Scientist: The target is a cyanobacterial DUF4351 domain-containing protein, and the site is a mostly helical surface mixing nonpolar and charged side chains.

The target sequence is: MTPAVVKPSSWLTTGIRVEKVNNLNLFKFTDELGLRMQELLDKKKADSLTPEEAAQLEAIGELDVIFSYINAIIASQA

The starting binder, a nanobody, is: QVQLVESGGGLVQAGGSLRLSCAASGSLSRIYEMGWYRQAPGKQRELVAAIFSKVGTVYADSVKGRFTLSRDNAKNTVYLQMNSLKPEDTAVYYCNVRDYGDYWGQGTQVTVSS

Modelled complex:
């Protein structure tokens, strides 16, 4: 039996929104994902992350990188 | 918790060069991106260049071939070499760092006179 894998894609339906900024459609975190991310970061500062929580934070970080890169590509062509 | 120290701006004649630097310090966990944005009076902030860890660098079309972004990972510092400057490059240049969210510098003025 394979334990559940925490992937960036697990946030596709609840963690992603598109916001128009200066006539560009940019990818942003929803409030829900932003709050979860902050919760996990606070636990990291307190050295209280479980291994599962650390994997969740890593997955959120990967999504942040993907958004940031896509948004940069969009912005570079404006 | 995160501090960005920008330097290198100023006044320069068209055709000249400037080098901007931005050093990040503080409670950093995982820097994904460092780069520069700029904003001229009455205009929207726009990307200049951003370097992504282990991925590469993205340049705005307007600066390709004239500007070069480099990073010193040991110092968490990014450098923007700006060559062949034009009056259109006049703006406040902002350092940007992403580490689970965005951090922005205070901005440094670059003025290119003709």
């Amino acid at each position: 039996m394979t334990p559940a894998v925490v992937k960036p894609s697990s946030w596709l339906t609840t963690g992603i929104r598109v916001e128009k900024v200066n006539n560009l459609n940019l990818f942003k975190f929803t409030d829900e994902l932003g709050l979860r991310m902050q919760e996990l970061l606070d636990k990291k500062k307190a050295d209280s992350l479980t291994p599962e929580e650390a994997a969740q934070l890593e997955a959120i970080g990967e999504l942040d990188v993907i958004f940031s890169y896509i948004n940069a590509i969009i912005a570079s062509q404006a | 918790q995160v501090q960005l120290v920008e330097s290198g701006g100023g006044l320069v004649q068209a055709g000249g060069s400037l080098r901007l630097s931005c050093a990040a310090s503080g409670s950093l966990s995982r820097i994904y991106e460092m780069g520069w944005y700029r904003q001229a009076p009455g205009k929207q902030r726009e990307l200049v260049a951003a370097i992504f860890s282990k991925v590469g660098t993205v340049y705005a079309d307007s600066v390709k071939g004239r500007f070069t972004l480099s990073r010193d990972n040991a110092k968490n510092t990014v450098y923007l070499q700006m060559n062949s400057l034009k009056p259109e490059d006049t703006a406040v240049y902002y350092c940007n760092v992403r580490d689970y969210g965005d951090y922005w510098g205070q901005g440094t003025q670059v003025t290119v006179s003709s």

How do they meet?

Colleague: All structures and binding effects here are computed predictions, not measurements. Numbering is sequential along each chain, not by an antibody scheme.

In the binder's CDR3 loop, Tyr100 nestles against target Met37, Leu41, Leu57 and Gly61, and Arg98 pairs with target Asp64. In CDR1, Arg30 pairs with target Glu58, and Tyr32 covers target Gly61, Asp64 and Val65. CDR2's Phe52, Val55 and Val58 gather around target Tyr69. Each mutant is compared with the parent sequence, meaning the best design so far.

Scientist: Is binding preserved, improved or reduced following R30K and Y100H?

Colleague: Greatly reduced, in the prediction. Binder Arg30 makes a salt bridge, while Tyr100 offers nonpolar packing and a hydrogen bond to target Leu57's backbone. The mutant has no reliable placement on the target, and neither swap can be singled out.

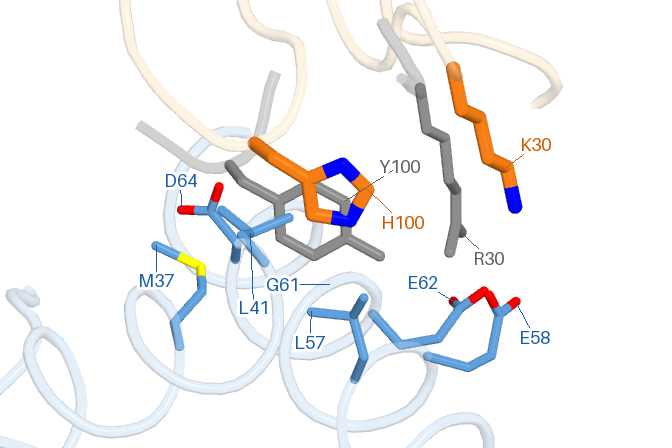
Y100H and R30K, with old side chains gray, new ones orange, and target residues including Leu41, Leu57 and Glu58 blue. Throughout, dashed lines are the polar contacts of just the one model drawn; the text follows the consensus of the predictions, so the two can differ.

Scientist: S53E with V55F would impair recognition of the target. True?

Colleague: Not true; predicted recognition improves, and this becomes the parent sequence. Binder Val55 touches only target Tyr69, whereas Phe55 also reaches Val65. Binder position 53 makes no lasting contact either way, and Tyr100 loses its hydrogen bond. The ring's wider coverage may explain the gain, though the swaps come together.

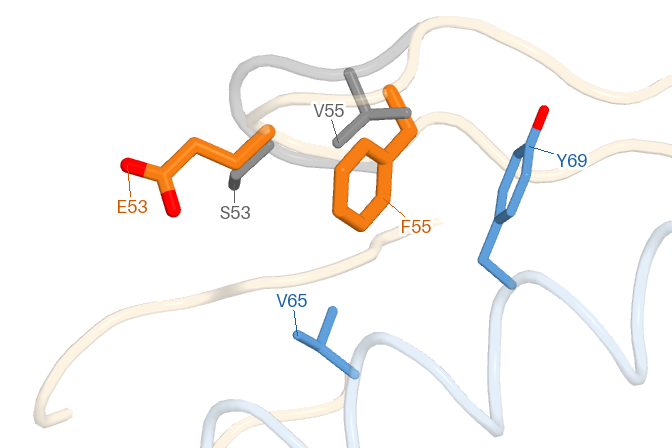
V55F and S53E with target Val65 and Tyr69.

Scientist: Is the F55L, Y100N mutant worth pursuing for binding?

Colleague: No, it is predicted to bind far worse, with no dependable pose. Leucine is smaller than binder Phe55, and short, polar asparagine probably cannot cover the nonpolar patch under binder Tyr100.

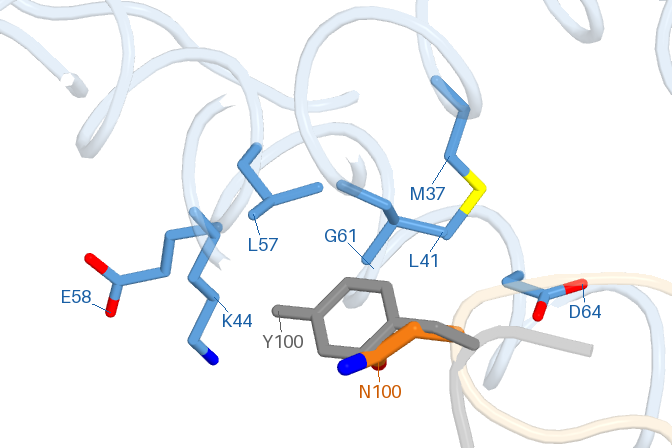
Y100N near target Met37, Leu41 and Leu57.

Scientist: How's binding affected by Y32Q and F52W?

Colleague: It isn't, really, in the prediction, so the parent sequence stays. Binder Gln32 keeps target Val65 but lets go of Gly61. Binder Trp52 covers target Ser68, Tyr69 and Ala72 as phenylalanine does, adding a hydrogen bond to Ser68. Binder Glu33 and Arg98 lose theirs to that serine, so the changes may cancel.

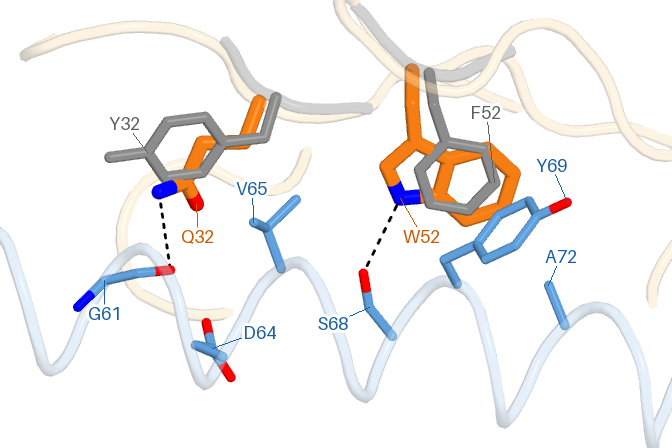
F52W and Y32Q near target Val65, Ser68, Tyr69 and Ala72.

Scientist: Do Y32S and Y100R preserve, improve or reduce binding?

Colleague: They sharply reduce predicted binding, leaving no trustworthy complex. Serine shrinks the cover over target Gly61 and Val65, and arginine brings charge to a leucine-rich patch. Either could be costly.

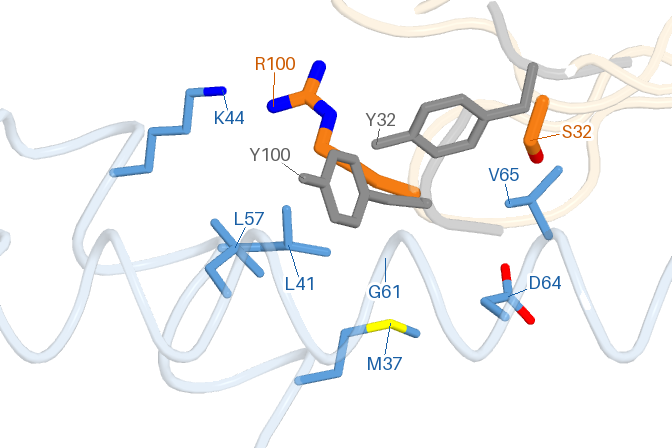
Y100R and Y32S laid onto the parent's pose, near target Leu41, Gly61 and Val65.

Scientist: Would F55Y with Y100R impair recognition?

Colleague: Yes, severely, the prediction says, and the binder's position becomes uncertain. The ring that meets target Val65 and Tyr69 only gains a hydroxyl, so losing binder Tyr100 again seems the likelier cause.

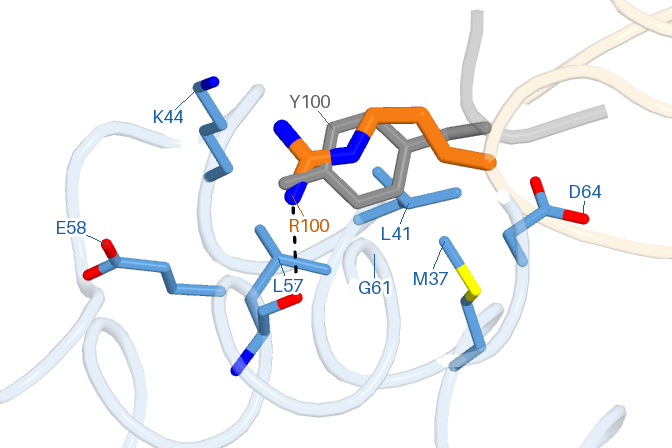
Y100R near target Met37, Leu41 and Leu57.

Scientist: Is F52L with Y100H worth pursuing?

Colleague: No, expected binding is much worse, without a convincing pose. Leucine lacks the flat face that binder Phe52 lays on target Ser68, Tyr69 and Ala72. Histidine is aromatic, but perhaps too small and polar to replace binder Tyr100.

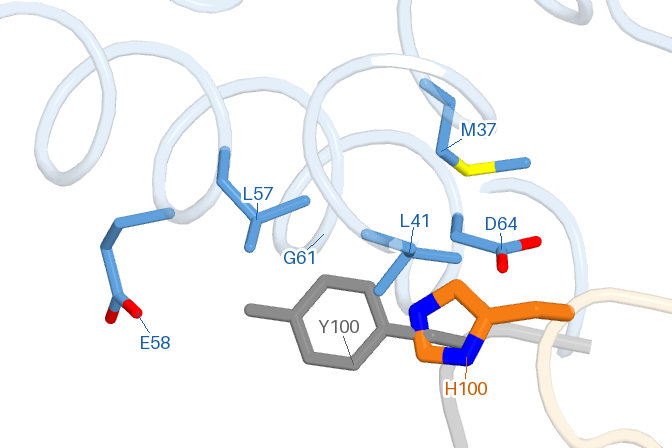
Y100H near target Met37, Leu41, Leu57 and Gly61.

Scientist: How do Y32P, F55V, V58F and Y100P affect binding?

Colleague: Very negatively, as modelled. Every swap alters a packing residue, including binder Val58 against target Tyr69, Ala72 and Ile73. Prolines may also distort the loops, but no reliable structure shows the cause.

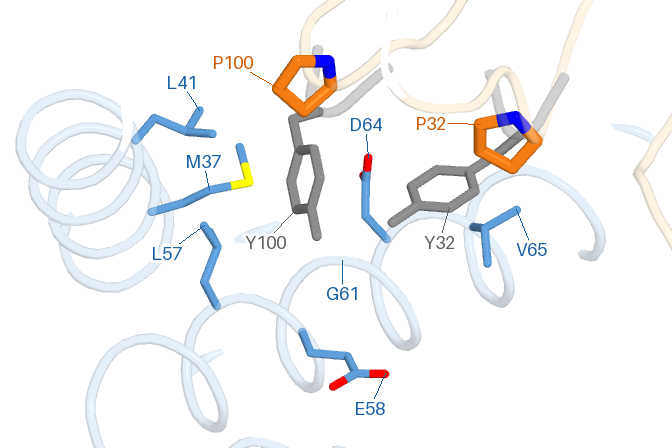
Y100P and Y32P laid onto the parent's pose, near target Leu41, Gly61 and Val65.

Scientist: Is binding preserved, improved or reduced after Y32L and F55W?

Colleague: Greatly reduced, by prediction, with no settled placement. Branched leucine may fit poorly over target Gly61 and Val65, or tryptophan may crowd target Tyr69. Being hydrophobic is apparently not enough.

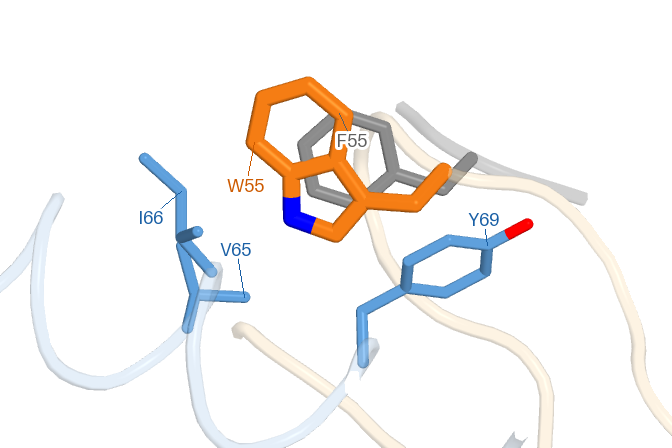
F55W laid onto the parent's pose, with target Val65, Ile66 and Tyr69.

Scientist: Y32M, F52Y, T57I and G101E would impair recognition. True?

Colleague: Not true; computed recognition improves, making this the parent sequence. Binder Met32 and Tyr52 retain their predecessors' packing, and position 57 still has no consistent contact. Where binder Gly101 only grazes target Asp64, Glu101 forms a salt bridge with target Lys45. Binder Arg30 gains a hydrogen bond to target Glu58's backbone and rests on Gly61.

These gains may outweigh the costs: binder Glu33 loses its bond to target Ser68, binder Leu47 loses some packing, and binder Glu53 sits near the similarly charged target Glu62. No swap earns sole credit.

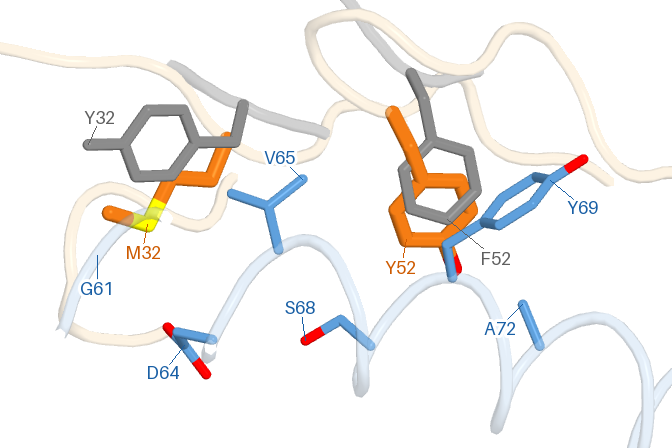
F52Y and Y32M near target Gly61, Val65, Ser68 and Tyr69.

Scientist: Is the S29P, Y52N mutant worth pursuing?

Colleague: No, predicted binding is far weaker and the pose unresolved. Binder Ser29 only brushes target Lys44, but proline could bend CDR1. Asparagine removes the ring lying on target Ser68, Tyr69 and Ala72.

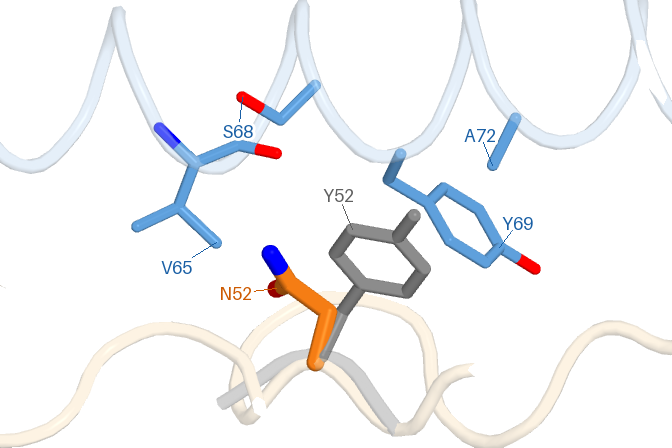
Y52N laid onto the parent's pose, near target Ser68, Tyr69 and Ala72.

Scientist: How's binding affected by S29R, R30L, V58L and E101R?

Colleague: Very negatively, in the prediction, and no credible complex emerges. Leucine cannot replace binder Arg30's salt bridges to target Glu58 and Glu62, and binder Arg101 might repel target Lys45. The other swaps may contribute too.

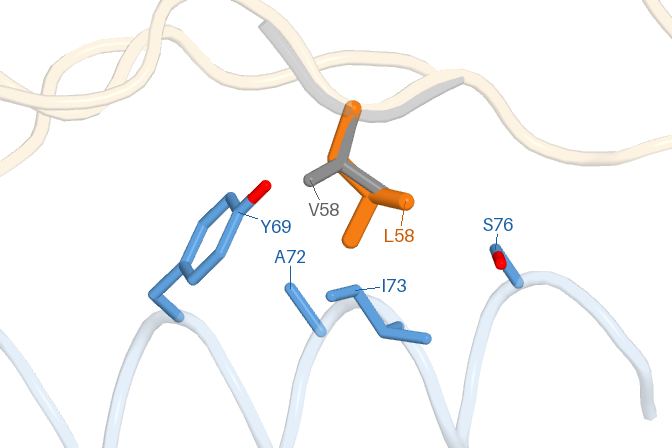
V58L laid onto the parent's pose, near target Tyr69, Ala72 and Ile73.

Scientist: Do S29R, E53D, K54R and F55Y preserve, improve or reduce binding?

Colleague: They reduce predicted binding. Binder Arg29 gains packing on target Leu41 and Lys44, binder Tyr55 hydrogen-bonds to target Glu62, and binder Arg54 keeps lysine's salt bridge there. However, binder Asp53 loses target Val65 while staying near Glu62's negative charge, binder Arg30 leaves target Gly61, and binder Glu101 loses its salt bridge. The losses seem to dominate.

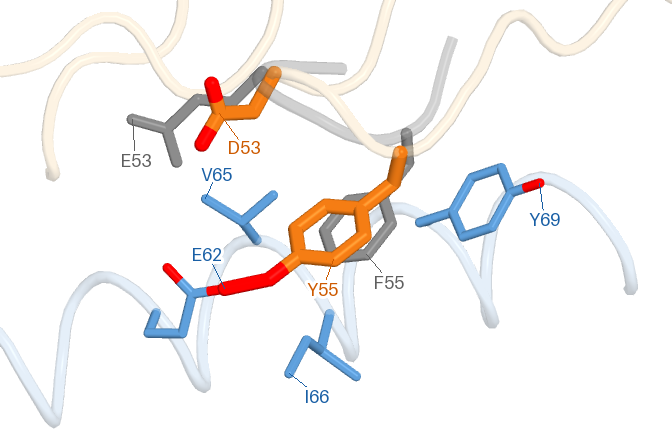
F55Y and E53D with target Glu62, Val65, Ile66 and Tyr69.

Scientist: M32F with E101D would impair recognition. True?

Colleague: True, predicted recognition is badly impaired. Binder Asp101 still pairs with target Lys45, but binder Phe32 keeps only target Val65, losing Gly61. Binder Arg30 also loses Gly61 and its bond to target Glu58's backbone. Flexible methionine may fit better, although tyrosine is tolerated there earlier, so the size of the drop is not fully explained.

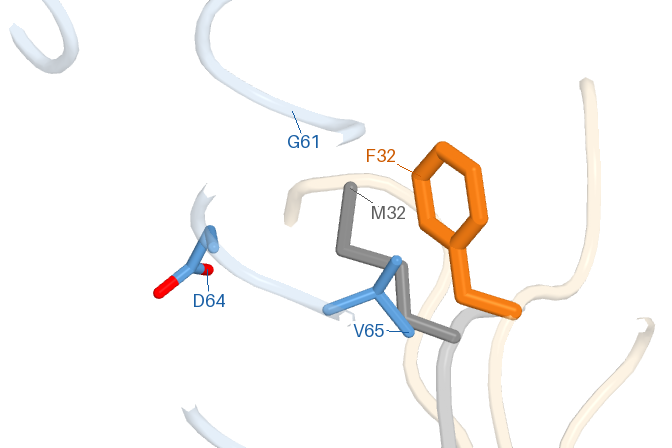
M32F with target Gly61, Asp64 and Val65.

Scientist: Is R98H with Y100G worth pursuing?

Colleague: No, it is expected to bind far worse. Binder His98 trades the salt bridge to target Asp64 for a hydrogen bond and packing. Binder Gly100, lacking a side chain, hardly reaches the patch tyrosine covers. New contacts, including binder Glu101 with target Gln38, apparently cannot compensate.

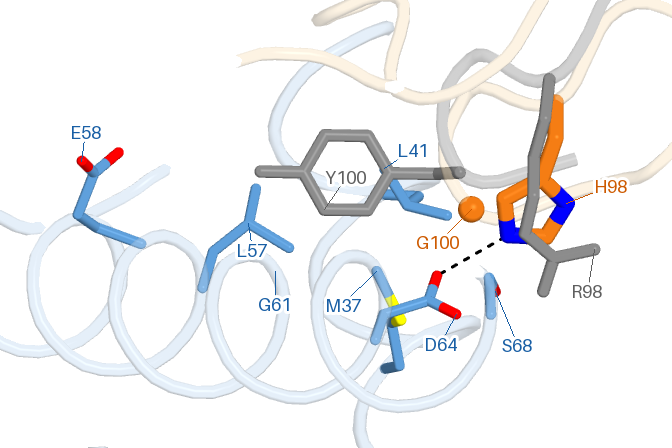
Y100G and R98H near target Met37, Leu41, Leu57 and Asp64.

Scientist: What do Y52S and K54E do to binding?

Colleague: They weaken it greatly, as computed, leaving the placement uncertain. Serine removes binder Tyr52's ring, and reversing binder Lys54's charge probably turns attraction to target Glu62 into repulsion.

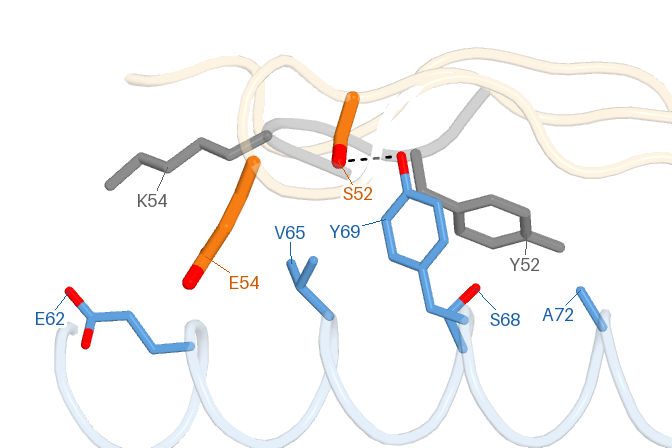
Y52S and K54E near target Glu62, Ser68, Tyr69 and Ala72.

Scientist: Is binding preserved, improved or reduced following R30Y and F55Y?

Colleague: Greatly reduced, in the prediction. Binder Tyr30 makes no stable contact, forfeiting arginine's salt bridges to target Glu58 and Glu62. Binder Tyr55 still covers target Val65, Ile66 and Tyr69, which points toward the lost arginine, though hydrogen bonds also shift elsewhere.

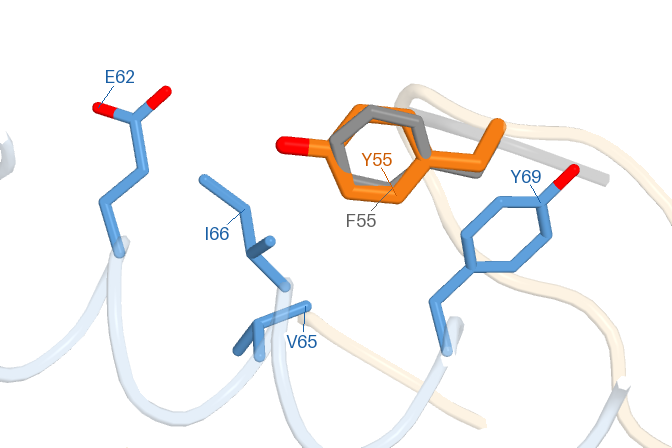
F55Y with target Glu62, Val65, Ile66 and Tyr69.

Scientist: Would S29F with R98K impair recognition?

Colleague: No, predicted recognition improves, and this becomes the parent sequence. Where serine only skims target Lys44, binder Phe29 lies against target Leu41, Lys44 and Lys45, plausibly using the lysines' nonpolar stems. Binder Lys98 keeps the salt bridge to target Asp64 and adds a hydrogen bond to Ser68, while binder Glu101 gains contact with target Leu41. Either swap, or both, could be responsible.

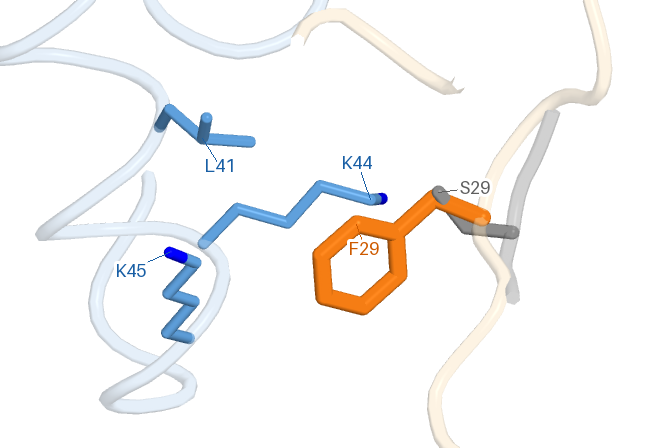
S29F with target Leu41, Lys44 and Lys45.

Scientist: Is the V58T, Y100F mutant worth pursuing?

Colleague: No, it is predicted to bind worse. Binder Phe100 retains tyrosine's packing, but the more polar Thr58 keeps only target Ala72, losing Tyr69 and Ile73. Hydrogen bonds from binder framework residues Gln44 and Asp61 to target Asn22 and Ser76 also disappear. Threonine looks the likelier cause, though it is not tested alone.

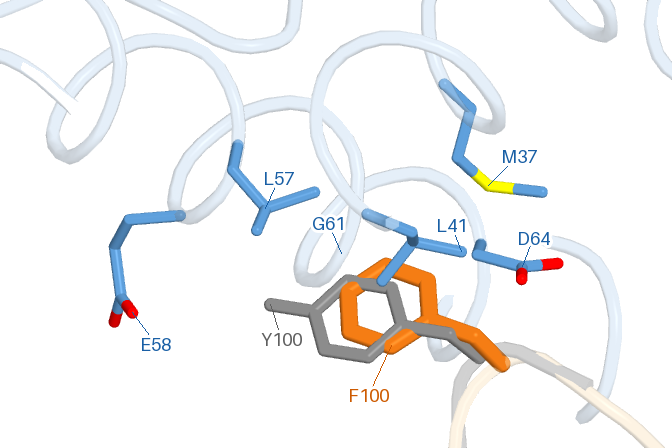
Y100F near target Met37, Leu41, Leu57 and Gly61.

Scientist: Which design is best overall?

Colleague: The one carrying S29F, Y32M, F52Y, S53E, V55F, T57I, R98K and G101E. It is predicted to bind far better than the start, with moderate confidence in its interface.

Its sequence is: QVQLVESGGGLVQAGGSLRLSCAASGSLFRIMEMGWYRQAPGKQRELVAAIYEKFGIVYADSVKGRFTLSRDNAKNTVYLQMNSLKPEDTAVYYCNVKDYEDYWGQGTQVTVSS

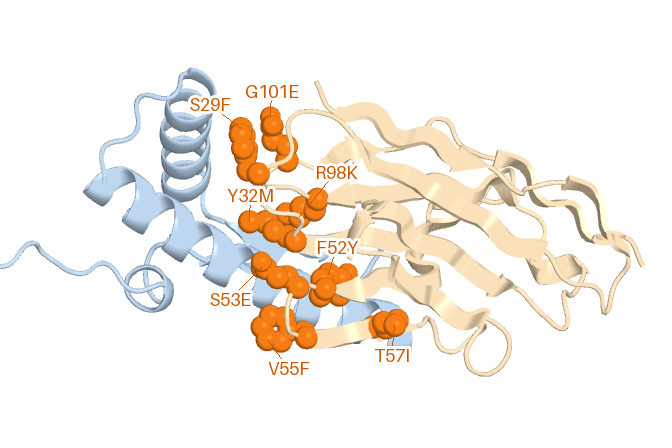
The final complex, with the target pale blue, the binder pale orange, and side chains that differ from the start as orange spheres.

Scientist: What does this target want from a binder?

Colleague: The predictions favor nonpolar packing bordered by matched charges, though the swaps always come in groups, so individual preferences are inferred.

For packing, they favor binder Tyr100 on target Met37, Leu41 and Leu57, with binder Phe29 sharing Leu41. Along the target helix from Gly61 to Ile73, they favor a binder with flexible Met32, an aromatic ring at 52, Phe55 and compact, nonpolar Val58.

For charge, they favor binder Arg30 and Lys54 facing the acidic patch of target Glu58 and Glu62, a positive side chain at binder 98 for target Asp64, and binder Glu101 for target Lys45.

They disfavor small or charged replacements for binder Tyr100, as well as histidine there, removing the ring at 52, losing Arg30, reversing the paired charges and putting prolines at the loop positions tried. Extra bulk seems to help only where it reaches more target surface without disturbing neighboring contacts.